Editing a nanobody against an SseB domain protein

The target was an SseB N-terminal domain-containing protein from Propionibacteriaceae.

Target sequence: MPAPLSPIGGDMGDADPRVRAALAACLTNDPDAYRRSYLAAVSTLCAGARLFMPVMTDAEGEIGAVKLTNEQGSTALLAFTGIDSLTAWDSRARPVPGRLPELAATVTEVGADALLLDVAGPAPLVIGSDVLKPIEGGRRLVKLDDGWGWACSRDLA

Starting nanobody, numbered sequentially: EVQLVESGGGTVQPGGSLRLSCEVSGTGIIVLRMGWDRQAPGKQRELVATITINGRTEYADSVKGRFAISRDKDKNTVYLEMNNLKPEDTAVYYCDVVSVDLRTVRRLRSWGQGTQVTVSS

Computed backbone of the complex, before any changes:
Amino acid sequence: MPAPLSPIGGDMGDADPRVRAALAACLTNDPDAYRRSYLAAVSTLCAGARLFMPVMTDAEGEIGAVKLTNEQGSTALLAFTGIDSLTAWDSRARPVPGRLPELAATVTEVGADALLLDVAGPAPLVIGSDVLKPIEGGRRLVKLDDGWGWACSRDLA
Amino acid sequence: EVQLVESGGGTVQPGGSLRLSCEVSGTGIIVLRMGWDRQAPGKQRELVATITINGRTEYADSVKGRFAISRDKDKNTVYLEMNNLKPEDTAVYYCDVVSVDLRTVRRLRSWGQGTQVTVSS
């Protein structure tokens, strides 16, 4: 049995409080406030947030990422901001650490339509393909003086 | 859009029981959390009970041990079994649902129209 959550540079699986605050700001029904908070949350995630993808064994013994599907056939890949939110959803899932570009690639690979963070709380957020595609392509969303823009991820190195 | 259909309210004597239900429907949504709020006259709305997509439940302290929340995953229906009802449980009870719409990339919180529960002798 592999060691649970082998640390990456001392990572104990705690959620980044800045990420949690950004997701909490999306708890609004006002469409304009939601859009601003949504873009702010995506930008925060692009700044190197470590997330966890749940991996589970199905009834046939196949190991795979976890998706939810609505009645229209659209799917969301699940991921979590911390071990606490993953465990709140299902303590049997094996957490696999990753950053947003890797999860965006996984959304494409598994044929999902969206990424759904923290499905069992505290502040669930769905992230759509409009931002996931540029991120997969090596861009990050950054805040400008009067709006938002895309920058190349190589500038982060 | 999310639609909520509530039922099961009514008048009962103290010590009685009622069962509330709420059927949740909508095109292209995934329901993440269902539950019940209540609002008594002159009071603020309070959260009574919730159940998440994975079946985890939470209750207000005032109803623990007397109320039980459950769900039917196949129908996106949530139930509140209310036992040993007291006059202070008198309120309008609202179905309270959190969902996501994958097409529009929105998280929504929706409330029903409310159903009256009255506990009186």

All structures and binding effects were predicted from modelled interfaces, not measured.

Versus the starting design, G28E/N54S was probably the weaker binder. In CDR1, the G28 backbone had hydrogen-bonded to target N70. In CDR2, N54 had rested against target W89 and hydrogen-bonded to its backbone. Serine may have been too short for that bond, but the variant had no reliable pose, and neither edit was isolated.

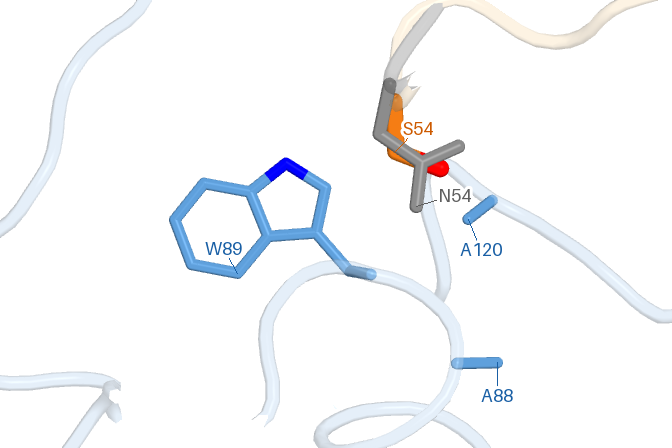
N54S laid onto the starting pose near target A88, W89 and A120, with the old side chain gray, the new one orange and target residues blue. Dashes in these pictures mark polar contacts in a single prediction; the text counts only contacts that most of the models share.

For this binder, N54F/V100I was predicted to hinder binding greatly. Phenylalanine could not supply the N54 hydrogen bond, and isoleucine added bulk where V100 of CDR3 had met target L116 and V126. Either could have contributed, and the new contacts were uncertain.

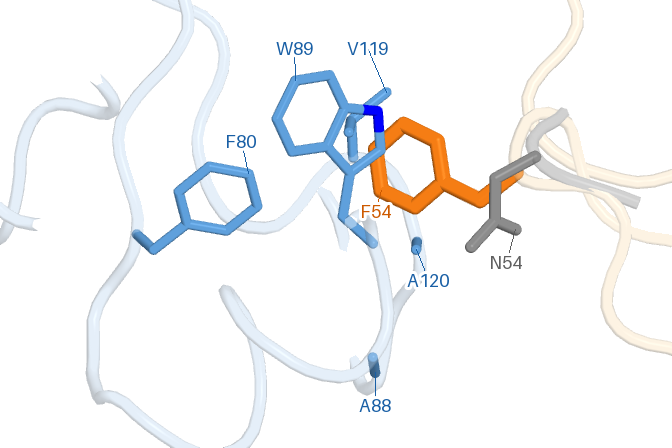
N54F laid onto the starting pose near target F80, A88 and W89.

N54Y/L102Y seemed to diminish predicted affinity sharply. L102 of CDR3 had lain along target S74, T75 and A76. Two large rings may have crowded sites suited to smaller side chains, though no dependable pose showed this.

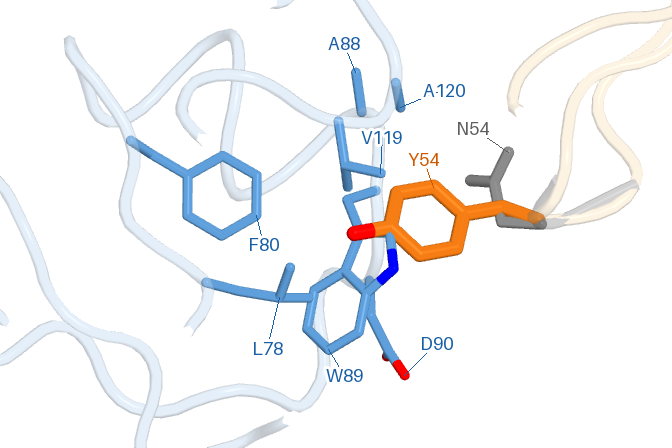
N54Y laid onto the starting pose near target A88, W89 and D90.

With V31I engineered in, the nanobody was predicted to be an essentially unchanged partner. Neither side chain made steady contact with the target from this CDR1 position, which probably explained the tolerance. The edit was not kept.

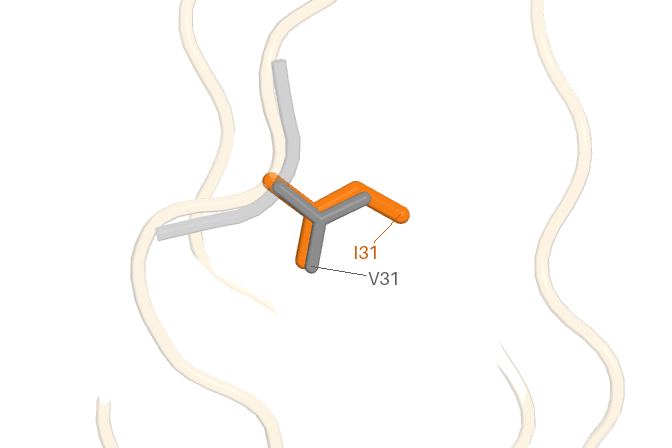
V31I, with no target residue close enough to draw.

Versus the best design so far, still the starting one, I29T/R106M was probably the weaker binder. I29 of CDR1 had only grazed target N70, while R106 of CDR3 had leaned on target Y34. The variant could not be placed reliably, so the cause stayed open.

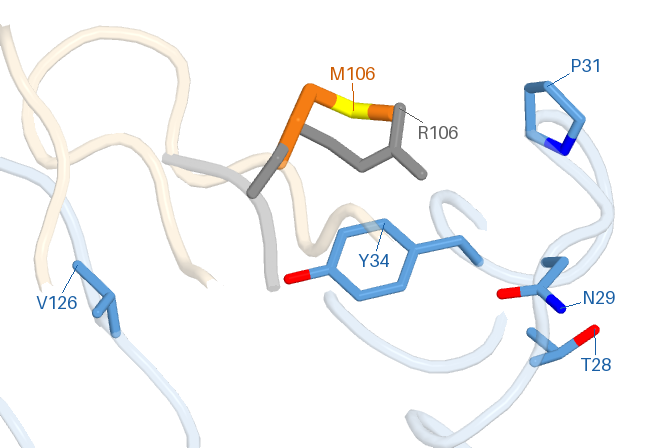
R106M near target N29, P31 and Y34.

I30L/L102Y was computed to hinder binding severely, and gave no settled pose. I30 of CDR1 had fitted against target L68 and N70, and binder L102 against target S74 to A76. Moving a branch and adding a ring may have spoiled the fit to these strands.

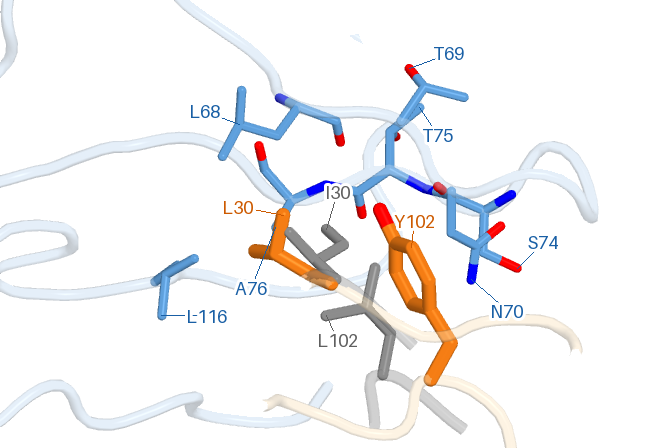
I30L/L102Y laid onto the starting pose near target L68, N70, S74 and A76.

I30L/V105I appeared to cut modelled affinity steeply. Binder I30 had touched target L68 and N70, and V105 of CDR3 had nestled among target Y38, V126, I127 and G128. The new contacts were unresolved, but both edits preserved hydrophobicity, suggesting that shape mattered at one or both sites.

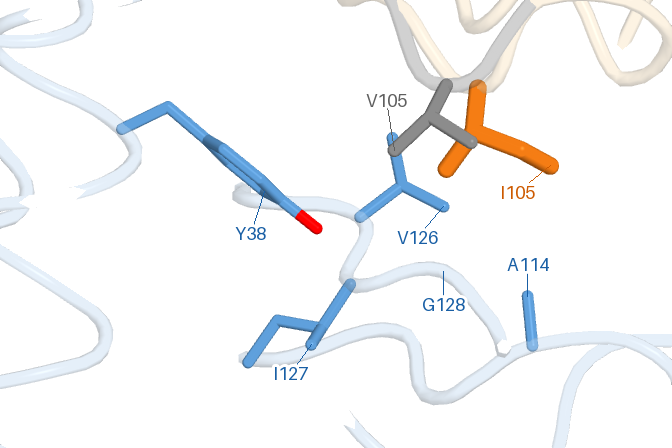
V105I laid onto the starting pose near target Y38, V126 and G128.

Given I30V/L32M, the nanobody was expected to be a far looser partner. Valine removed a methyl group beside target L68 and N70, and flexible methionine replaced a CDR1 leucine that had covered target L116 and P124. Poorer packing was plausible, although the pose was uncertain.

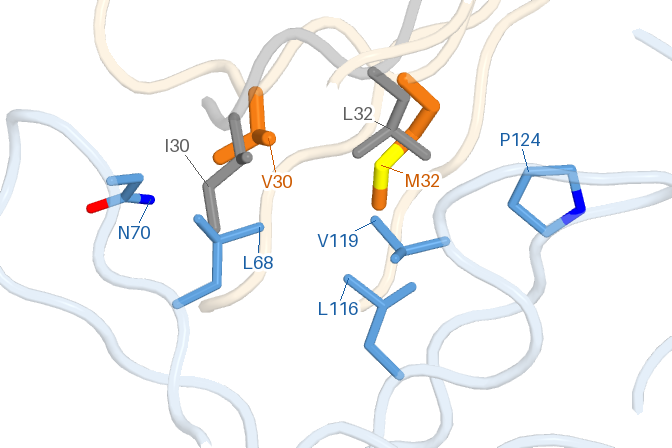
I30V/L32M near target L68, N70, L116 and P124.

Against the best design so far, T27R/R106V was probably a much weaker binder. T27 of CDR1 had touched target Q72, and binder R106 target Y34. One site gained a long charged side chain and the other lost one, and no trustworthy pose emerged to show which mattered.

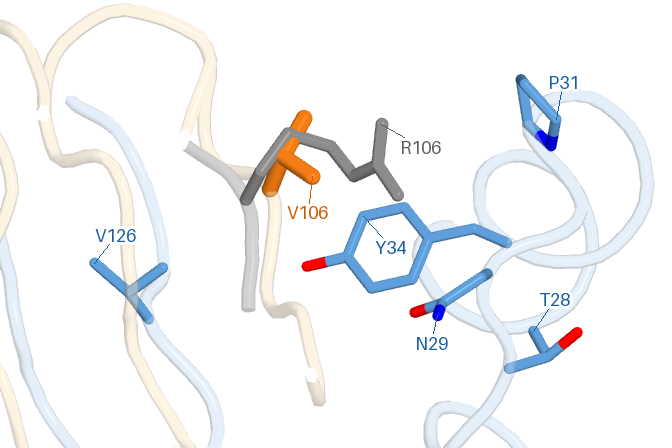
R106V near target N29, P31 and Y34.

On its own, R106L was predicted to hinder binding. The leucine's contacts were unclear, but this single edit pointed to a role for the arginine. Its reach and flat, charged tip probably suited the ring of target Y34 better than a purely hydrophobic group did.

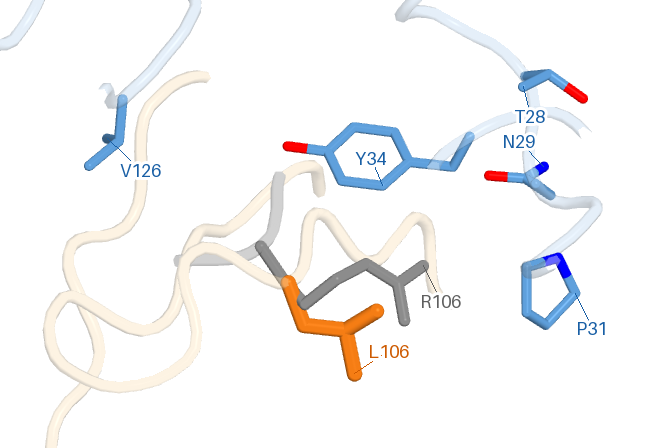
R106L near target N29, P31 and Y34.

L32A/V105G seemed to reduce computed affinity greatly, leaving no convincing pose. Both edits removed hydrophobic bulk, one facing target L116 and P124, the other target Y38 and V126 to G128. Those surfaces were presumably left poorly covered.

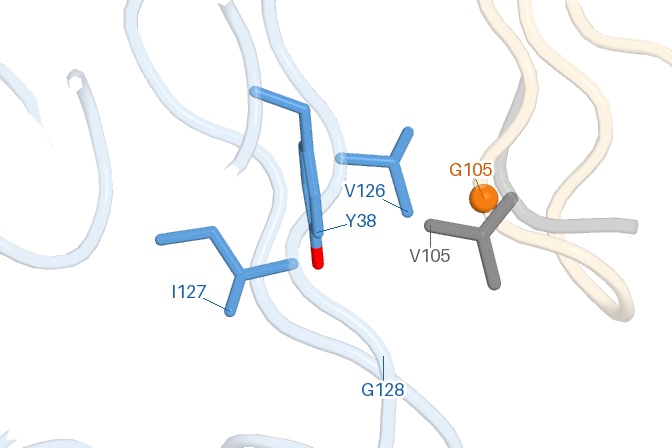
V105G near target Y38, V126, I127 and G128.

With V105R built in, the nanobody was modelled as a much looser partner. Valine had occupied a largely nonpolar site around target Y38 and V126. A long, charged arginine probably fitted badly there, though its position could not be established.

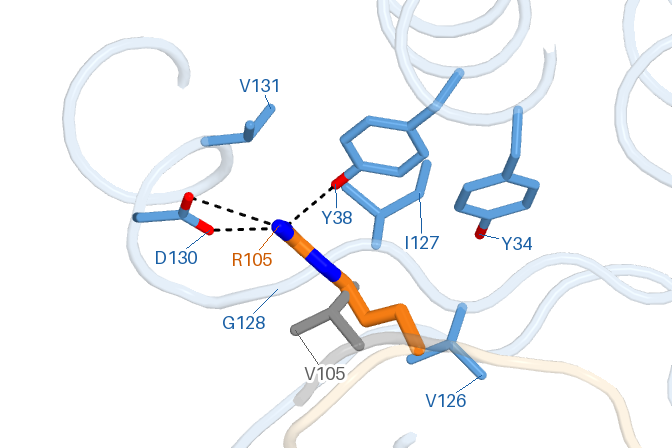
V105R near target Y38, V126 and D130.

Versus the best design so far, T52F/R103D was probably the stronger binder. Neither original residue had made steady target contact. Now F52 of CDR2 lay against target A120, and D103 of CDR3 hydrogen-bonded to target S74, so either could have helped. Binder I53 also reached target V119, and binder R107 gained target C26 and the L23 backbone. Binder T27, I30 and V100 lost touch with target Q72, L68 and L116, respectively. Both edits were carried forward.

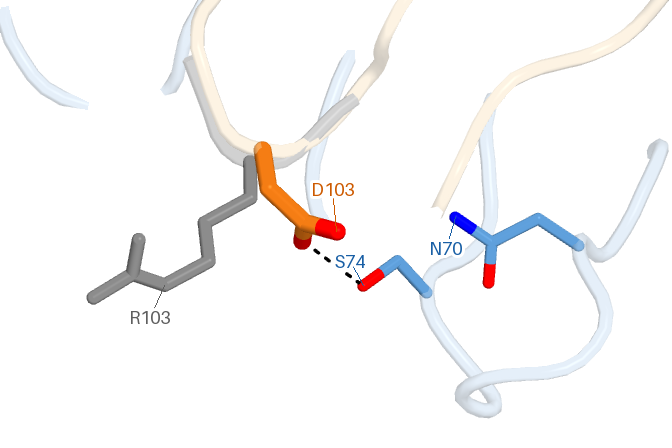
R103D near target N70 and S74.

In that design, D103Q/R107Y was predicted to help binding greatly. Q103 gave up the hydrogen bond and only brushed target Q72 and S74. R107 of CDR3 had bonded to the target backbone at L23, C26, A123 and P124 while touching C26, L27 and P124. Y107 instead lay against target L27, T28 and Y34. Binder I30 and V100 regained their lost contacts, while binder L32 left target L116. Shedding charges that were costly to bury may have outweighed the lost bonds. Both edits were kept.

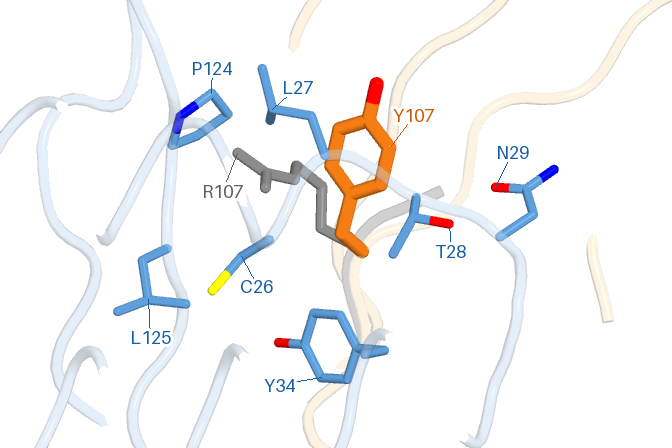
R107Y near target L27, T28 and Y34.

G28A seemed to diminish predicted affinity drastically. The binder's glycine backbone had hydrogen-bonded to target N70 and E71, whereas the alanine variant had no reliable pose. That close approach may have required a backbone shape, or a lack of bulk, that only glycine offered.

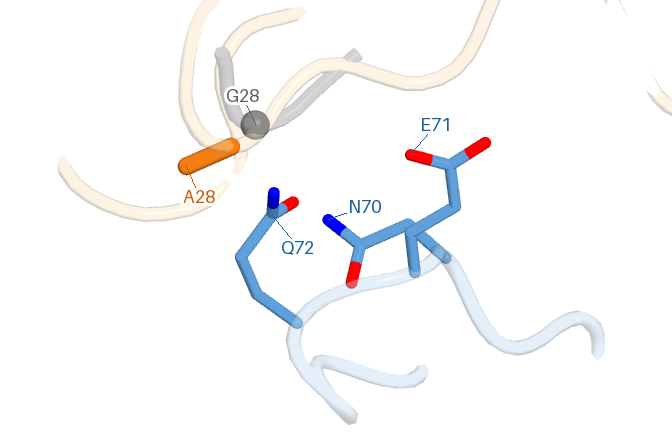
G28A near target N70, E71 and Q72.

Carrying G28T/R56Y, the nanobody was expected to be a far looser partner, and its placement was uncertain. Threonine replaced the same sensitive glycine, and tyrosine removed the CDR2 arginine that had bonded to the backbone of target A120. Losing glycine might have been enough, so R56Y could not be judged separately.

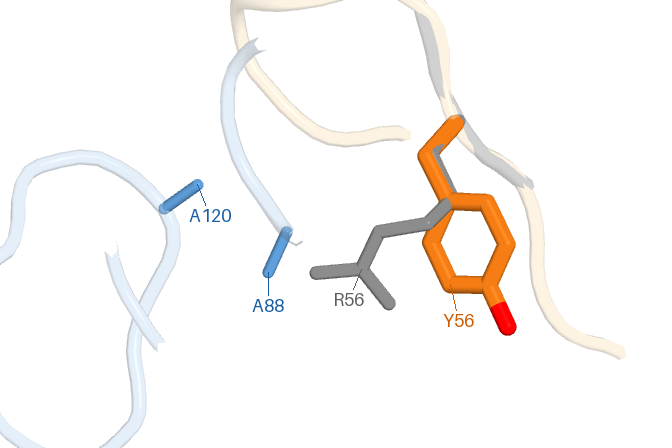
R56Y laid onto the earlier design's pose near target A88 and A120.

Compared with the best design so far, Y107L was probably the stronger binder. Tyrosine had touched target L27, T28 and Y34. Leucine settled among target C26, Y34 and P124, and its backbone hydrogen-bonded to Y34, suggesting that a smaller nonpolar group fitted this patch better. Binder L32, F52 and R56 gained target L116, G121 and A88, respectively, while binder V100 lost target L116 and binder V105 lost target Y38 and a backbone bond to Y34. The edit was kept.

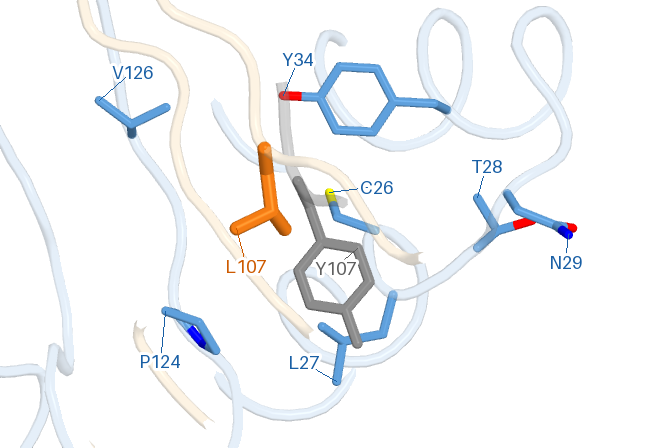
Y107L near target C26, Y34 and P124.

For this binder, I30V/F52L was predicted to hinder binding severely. V30 still touched target L68 and N70, but L52 only skimmed target A120, where phenylalanine had covered A120 and G121. Binder L102 also lost target A76. The flat ring probably suited that loop better, although I30V could have shared in the loss.

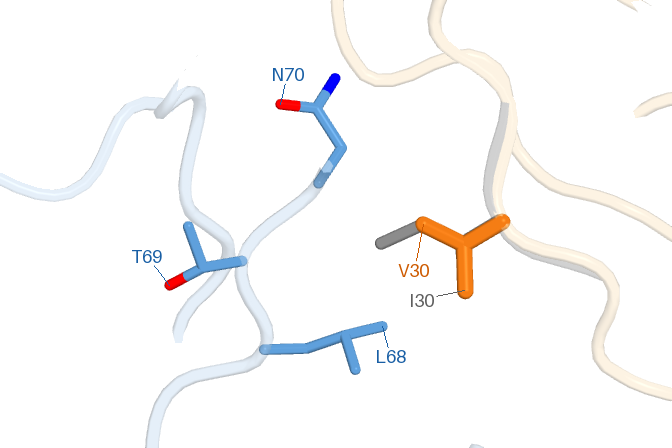
I30V near target L68, T69 and N70.

The best design overall was T52F/R103Q/R107L relative to the start. It was predicted to bind far better than the starting nanobody, with a confidently modelled interface.

Final sequence: EVQLVESGGGTVQPGGSLRLSCEVSGTGIIVLRMGWDRQAPGKQRELVATIFINGRTEYADSVKGRFAISRDKDKNTVYLEMNNLKPEDTAVYYCDVVSVDLQTVRLLRSWGQGTQVTVSS

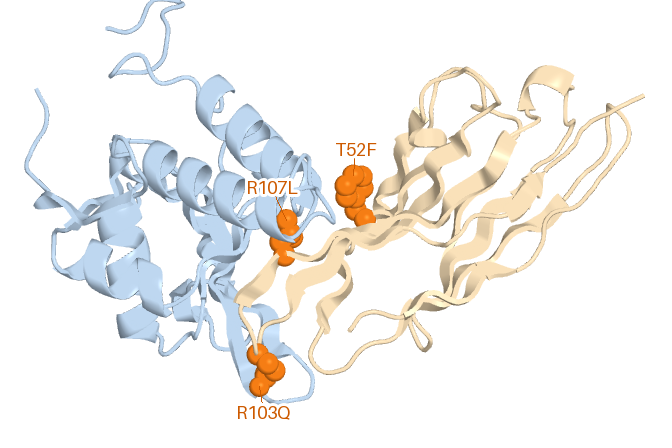
The final complex, with the target pale blue, the binder pale orange and the T52F/R103Q/R107L side chains as orange spheres.

The predictions favored a binder with closely fitted aliphatic side chains on the target's strands: I30 on target L68 and N70, L32 on target L116 and P124, V100 and V105 on target V126, and L102 along target S74 to A76. At binder position 107 they preferred leucine to tyrosine, against target C26, Y34 and P124. Single edits also supported keeping binder G28 for its backbone approach to target N70, and binder R106 beside target Y34.

On the evidence of paired edits only, they favored an aromatic F52 over target A120 and G121, a small polar N54 bonding to the target backbone at A88 and W89, and a neutral Q103, which hydrogen-bonded to target N70 and S74 in the final model.

The clearest things to avoid were a side chain at binder position 28, arginine at 105 and loss of the arginine at 106. Pairs that put rings at 54 or 102, or reshaped 30 or 32 even conservatively, were also predicted to bind much more weakly.